Q: The target is a putative plasmid stabilization system protein from Treponema primitia: MRKIIWAKHGENAFDNILKYIIENSGSINASKVYDEIIGKIELLKSERVTTRKSQELLEIGINDVFEINVKPWKIYYKILNNNKLISIQYILDTRRNIEEVLLNLVIENKI

The starting nanobody, numbered sequentially along its chain, is: DVQLVESGGGLVQPGGSLRLSCAASESIFGDSSMAWYRQGPGEQRELVAVIIKNGGIAYADSVKGRFTISRDNAKNMVYLLMSNLRPEDTAVYYCNRYYDDPWGQGTQVTVSS

In silico complex, binder last:
């Protein structure tokens, strides 16, 4: 099975999402979103599971980032250490401008 | 490499209380969100509570009102105060920082008459 680690900017993105939900929707809803995101990430522990690369990142020359969806969130990850390690890079709210967010992350070396 | 060690579990009667502790080998709690999880026999780990680095706290519906998560950044500790315990709270309890590997050994909580 693959191990899961989190890049710093992935951690920060998850924190920001949970904090936003706690403040606007309450702690029970935040716990549900936490479980949904973690549940999807659990699928990536299987070495046989690989999702599609991010098309938006491919278009700007980043070819090693994959995406997995849990509506309305999109989770970005890398596969490292000869398919033994998943590094969670970022989590994005797809109701926002995906291309603008990703471009800024690349410019700031956050993804 | 941060080591996480859970303690404070034990055997308790329904309605009882326990305080779980999570110690980290390095000072990470002030700059990280921390969570408690639990896993019953043959079950997947489930979130119990999370404390966000900038202050927010969330609880699973099954424990809200009965459990309290807190942290002491100076001591590099996270706590779970469990009150009014029920048999369905029986599980191995783990702390972790975003479901990262590796996990600690956990601490067993058993609620039985």
């Amino acid at each position: 099975m693959r191990k899961i680690i989190w890049a710093k900017h992935g951690e920060n993105a998850f924190d920001n999402i949970l904090k936003y939900i706690i403040e606007n929707s309450g702690s029970i809803n935040a716990s549900k979103v936490y479980d949904e995101i973690i549940g999807k990430i659990e699928l990536l522990k299987s070495e046989r599971v690989t999702t599609r690369k991010s098309q938006e990142l491919l278009e700007i020359g980043i070819n090693d980032v994959f995406e997995i969806n849990v509506k309305p969130w999109k989770i970005y990850y890398k596969i490292l250490n000869n398919n033994k390690l998943i590094s969670i890079q970022y989590i994005l709210d797809t109701r926002r401008n995906i291309e603008e967010v990703l471009l800024n992350l690349v410019i700031e070396n956050k993804i | 490499d941060v080591q996480l060690v859970e303690s404070g579990g034990g055997l308790v009667q329904p309605g009882g209380s326990l305080r779980l502790s999570c110690a980290a080998s390095e000072s990470i709690f002030g700059d990280s969100s921390m969570a408690w999880y639990r896993q019953g026999p043959g079950e997947q780990r489930e979130l119990v509570a999370v404390i966000i680095k900038n202050g927010g706290i969330a609880y699973a519906d099954s424990v809200k009102g009965r459990f309290t998560i807190s942290r002491d950044n100076a001591k590099n500790m996270v706590y779970l105060l469990m009150s009014n315990l029920r048999p369905e709270d029986t599980a191995v309890y783990y702390c972790n920082r975003y479901y990262d590997d590796p996990w600690g050994q956990g601490t067993q909580v058993t609620v039985s008459s």

A: All structures and binding outcomes here come from computational prediction, and none has been measured experimentally.

Q: In CDR2, the nanobody's Tyr59 only grazes the target's Ser27, Ile28 and Ser31. What does Y59R do?

A: It is predicted to improve binding and becomes the working design. Arg59's backbone hydrogen-bonds to target Ser27 and Ser31, and nearby binder residues gain contacts. CDR2 may sit closer, though why arginine would encourage that is unclear.

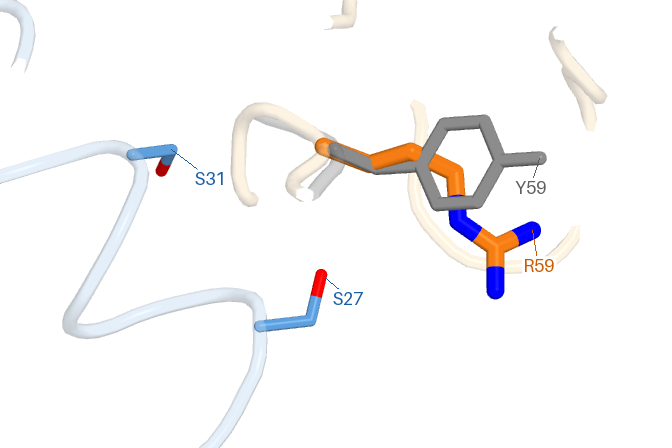
Y59R beside Ser27 and Ser31, with the old side chain gray, the new one orange and target residues blue. The close-ups each come from a single predicted structure, whose polar contacts are dashed; some don't hold up in repeat predictions, and the text doesn't count them.

Q: Asp100 in CDR3 lies near the target's Glu11, another negative charge. How does D100Q fare?

A: Predicted affinity is higher, so the mutation is kept. Gln100 packs against target Ile5 and Trp6 and hydrogen-bonds to the Trp6 backbone. Removing the charge probably relieves repulsion.

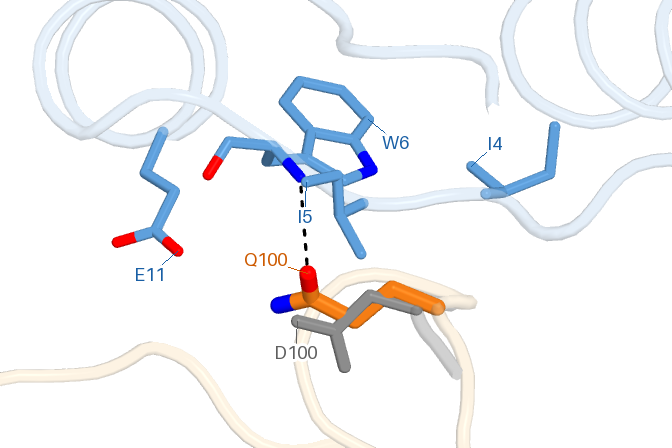
D100Q with target Ile5, Trp6 and Glu11.

Q: Binder Lys53 hydrogen-bonds to target Asn12 near the positive Lys8, and binder Arg97 forms a salt bridge with Glu11. What about K53A/R97H?

A: This mutant ranks lower and is dropped. Neither new residue holds a steady target contact. The lost polar bonds likely outweigh any relief near Lys8, but either mutation could be responsible.

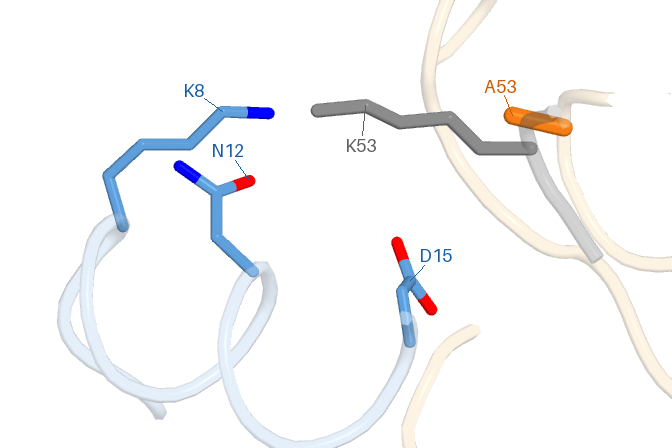
K53A with target Lys8, Asn12 and Asp15.

Q: Binder Tyr98 packs against target Trp6, Glu11 and Asp15, hydrogen-bonding to Trp6 and Asp15. Binder Asp101 touches Lys3 and bonds to the Ile4 backbone. What happens with Y98M/D101E?

A: The modelled interface deteriorates, so neither stays. Met98 now touches target Tyr34, Glu101 pairs with target Lys45, and binder Arg97 loses its salt bridge. CDR3 appears to shift, giving up its bonds to the target's strand.

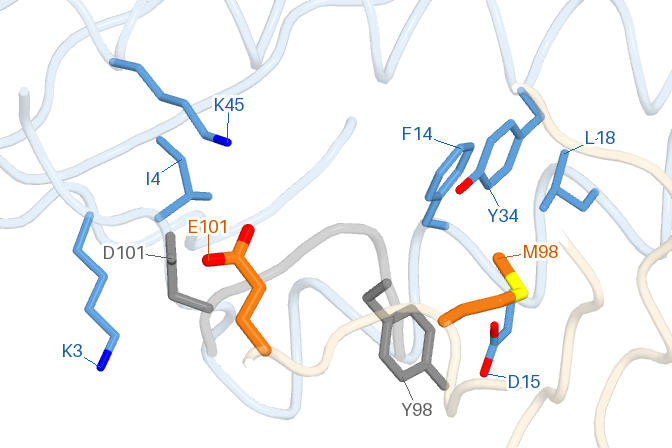
Y98M/D101E amid target Lys3, Ile4, Asp15, Tyr34 and Lys45.

Q: Ala58 in CDR2 rests against target Ile22, Ala30 and Ser31. What comes of A58M?

A: Predicted affinity is about the same, and alanine remains. Met58 also reaches target Leu18 and Tyr34, but binder residues 57 and 59 lose their backbone bonds to Ser27. The gains and losses may cancel.

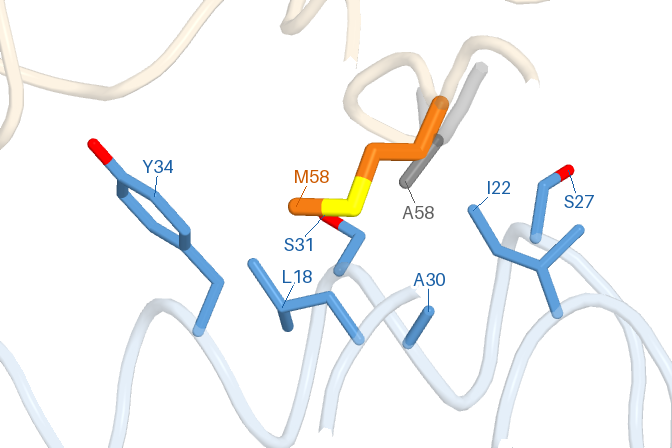
A58M among target Leu18, Ile22, Ala30, Ser31 and Tyr34.

Q: S33D/R97F replaces the CDR1 serine that hydrogen-bonds to target Asp15 and the arginine paired with Glu11. How does it compare?

A: It is predicted to impair binding and is discarded. Asp33 puts a negative charge beside Asp15, while Phe97 finds no stable partner. Both plausibly suit this acidic patch poorly, though their effects cannot be separated.

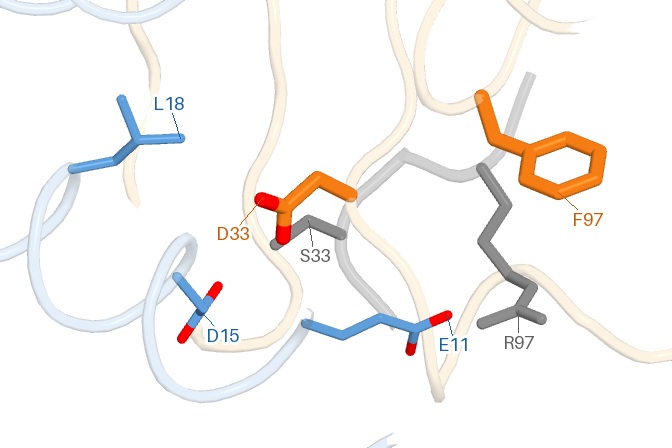
S33D/R97F near target Glu11 and Asp15.

Q: What about Y98K, at the tyrosine touching target Trp6, Glu11 and Asp15?

A: It ranks far lower, so tyrosine stays. Lys98 retains the backbone bond to Trp6 and much of the packing, and forms a salt bridge with Asp15, while binder Lys53 loses its bond to Asn12. The contacts hardly explain so large a drop; perhaps a flexible, charged chain fills this site less well than a ring.

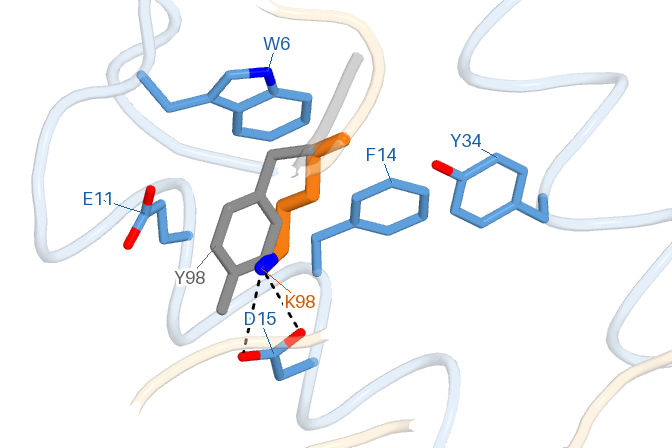
Y98K with target Trp6, Glu11, Phe14 and Asp15.

Q: Binder Asp101 touches target Lys3 and bonds to the Ile4 backbone through both its own backbone and its side chain. What does D101M do?

A: Predicted affinity is much lower, and the working design stands. Met101 merely brushes Ile4, with both hydrogen bonds gone. Aspartate's short polar side chain probably helps pin CDR3 to the target's strand.

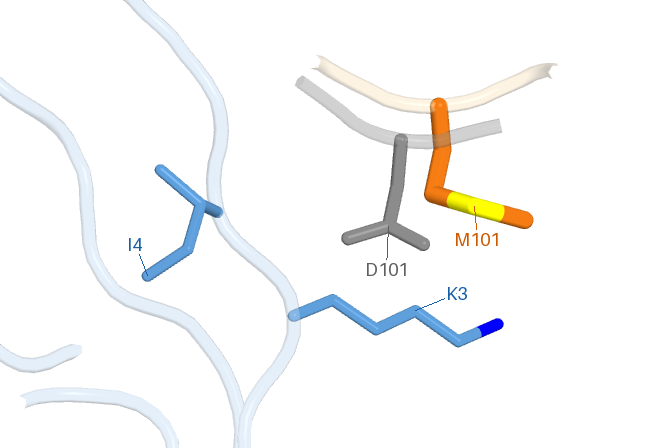
D101M beside target Lys3 and Ile4.

Q: And I57M/D101M, which replaces that aspartate along with binder Ile57, whose backbone bonds to target Ser27?

A: The pair ranks lower than the working design and is set aside. Both methionines scarcely reach the target, and binder Gln100 loses its packing against Ile5 and Trp6. Losing the strand anchor probably contributes again; the part played by Met57 is uncertain.

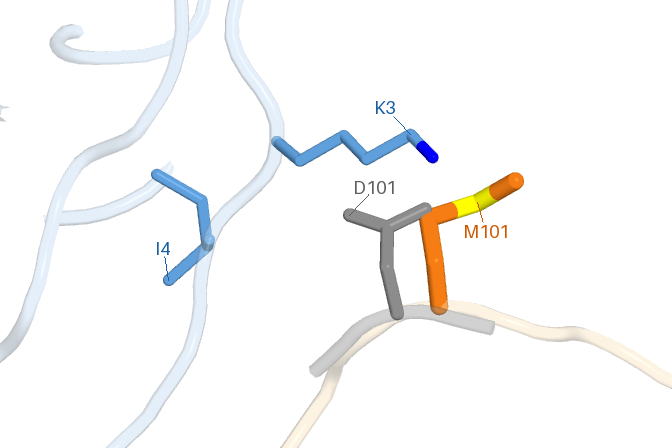
D101M, from the double mutant, with target Lys3 and Ile4.

Q: Binder Tyr99 packs against target Ile38 and hydrogen-bonds to Glu42. What is the effect of Y99F?

A: The ranking is essentially unchanged, and tyrosine is retained. Phe99 packs against both residues without the hydrogen bond, suggesting that the hydroxyl is dispensable.

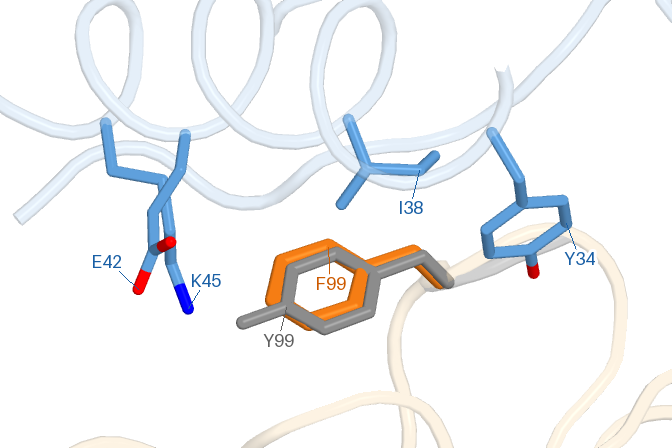
Y99F with target Ile38 and Glu42.

Q: Binder Arg59 makes backbone bonds to target Ser27 and Ser31. How does R59G do?

A: Predicted binding holds about level, so arginine stays in the working design. Gly59 makes both bonds, although binder Ile57 and Lys64 each lose a contact. This position seems to work mainly through its backbone.

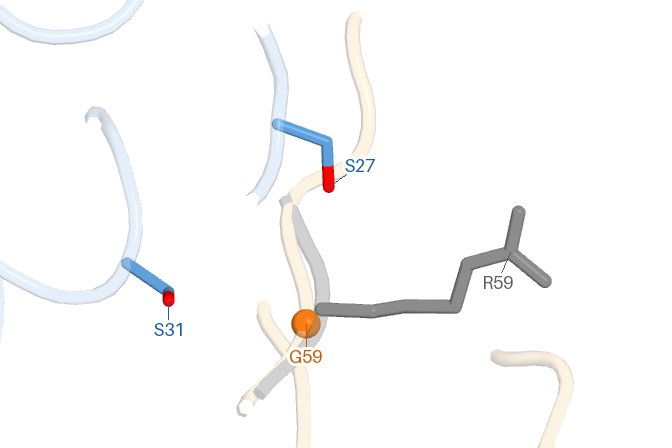
R59G beside target Ser27 and Ser31.

Q: Binder Gln100 lies against target Ile5 and Trp6 and bonds to the Trp6 backbone. What about Q100M?

A: It ranks about equally and is not adopted. Met100 keeps the packing without the hydrogen bond. That suggests the earlier gain came from shedding the negative charge and packing against the strand.

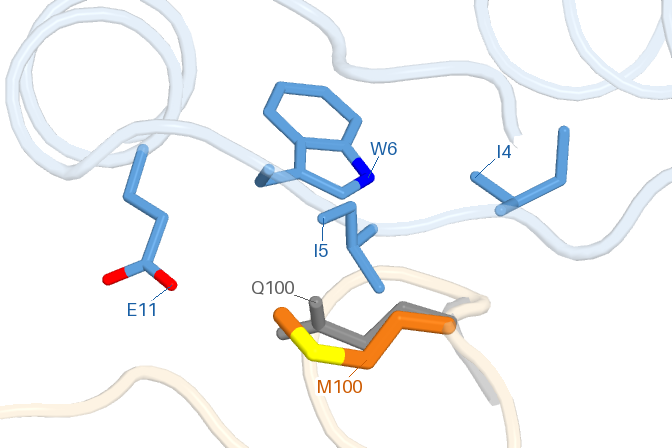
Q100M with target Ile5, Trp6 and Glu11.

Q: What happens with S33Y, at the serine bonded to target Asp15?

A: The modelled interface deteriorates sharply, so serine stays. Tyr33 packs against target Leu18 and Tyr34 and hydrogen-bonds to the latter, but the Asp15 bond disappears, as does binder Val50's contact with Tyr34. The ring may be too bulky here.

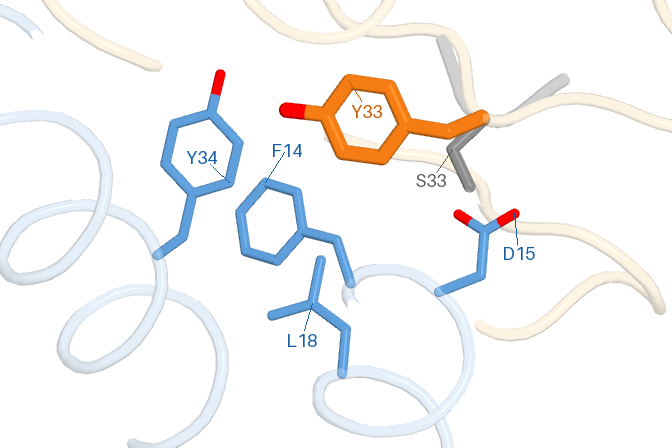
S33Y among target Asp15, Leu18 and Tyr34.

Q: And Y99D, at the tyrosine that meets target Ile38 and Glu42?

A: It is predicted to impair binding severely and is rejected. Asp99 still touches Ile38 but brings a negative charge close to Glu42. Since phenylalanine is tolerated, repulsion and loss of the ring are the likely causes.

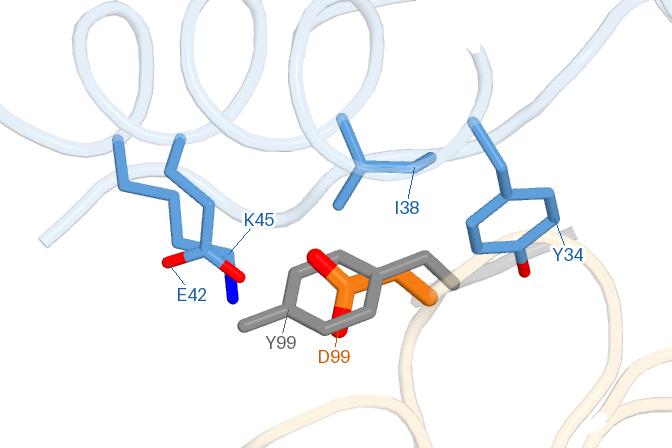
Y99D near target Ile38 and Glu42.

Q: Binder Gly56 makes only glancing contact with target Ile22, while Arg59 has its backbone bonds to Ser27 and Ser31. How does G56L/R59Y fare?

A: Predicted affinity is higher, and this mutant becomes the working design. Leu56 packs against target Lys19, Ile22 and Glu23, while the restored Tyr59 keeps only the Ser27 bond. Leucine covering more of the helix is a plausible explanation, but neither mutation is isolated in this background.

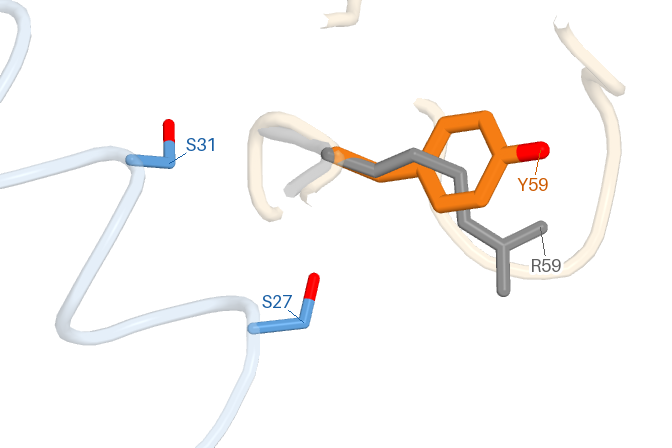
R59Y, from the double mutant, beside target Ser27 and Ser31.

Q: Binder Ala58 now touches target Ile22 and Ser27, and Gln100 hydrogen-bonds to Glu11 as well as contacting Ile5 and Trp6. What does A58M/Q100E do?

A: It ranks lower, and neither mutation is kept. Met58 makes broader contact, but binder Tyr59 loses its Ser27 bond. Glu100 still bonds to the Trp6 backbone, yet loses the packing and returns a negative charge to Glu11's side. That charge is the likelier cause, since A58M alone made little difference in the earlier working design.

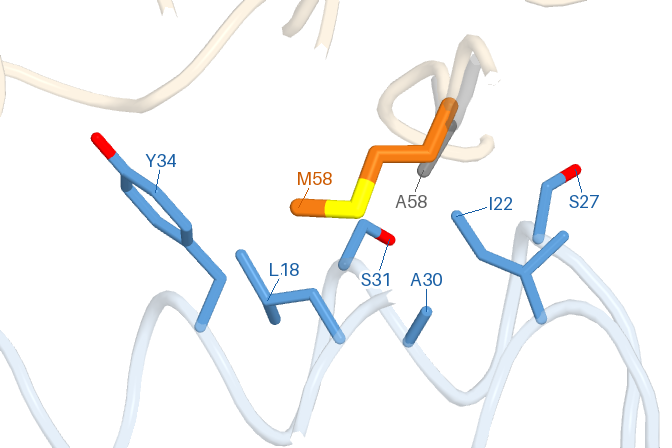
A58M, from the double mutant, with target Leu18, Ile22, Ser27 and Tyr34.

Q: Which design is best overall?

A: The one carrying G56L/D100Q, with position 59 back at its original tyrosine. It ranks far higher than the start, and its interface is predicted with confidence.

Its sequence is: DVQLVESGGGLVQPGGSLRLSCAASESIFGDSSMAWYRQGPGEQRELVAVIIKNGLIAYADSVKGRFTISRDNAKNMVYLLMSNLRPEDTAVYYCNRYYQDPWGQGTQVTVSS

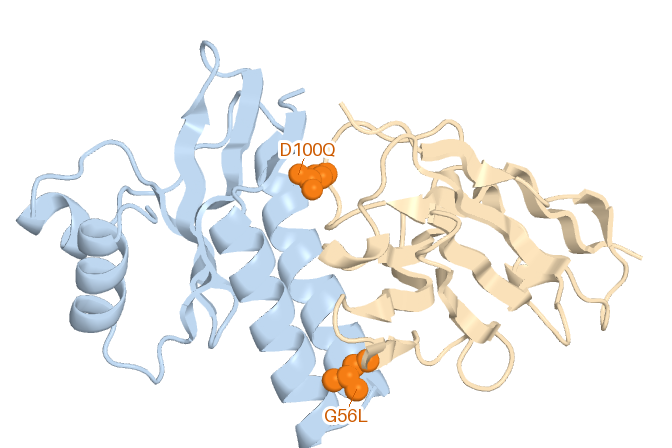
The final complex, with the target pale blue, the binder pale orange and side chains that differ from the start as orange spheres.

Q: What does this target want from a binder?

A: The predictions favor a CDR3 held against the target's strand from Lys3 to Trp6, with aspartate at binder position 101, tyrosine at 98 and an uncharged glutamine or methionine at 100. Position 99 suits an aromatic ring against target Ile38.

At the target's Glu11, Asn12 and Asp15, they favor a small hydrogen-bonding residue at binder position 33. Lys53 and Arg97 also seem worth keeping, though they are only ever changed in double mutants.

Along the helices, the best model places binder Leu56 against target Ile22, with framework Tyr37 and Leu47 against target Tyr34. Position 59 tolerates varied side chains, and extra bulk at 58 brings no predicted gain.

The predictions disfavor negative charges facing target Glu11, Asp15 or Glu42, a large ring at binder position 33, and trading away the bonds of Tyr98 or Asp101, even for a new salt bridge.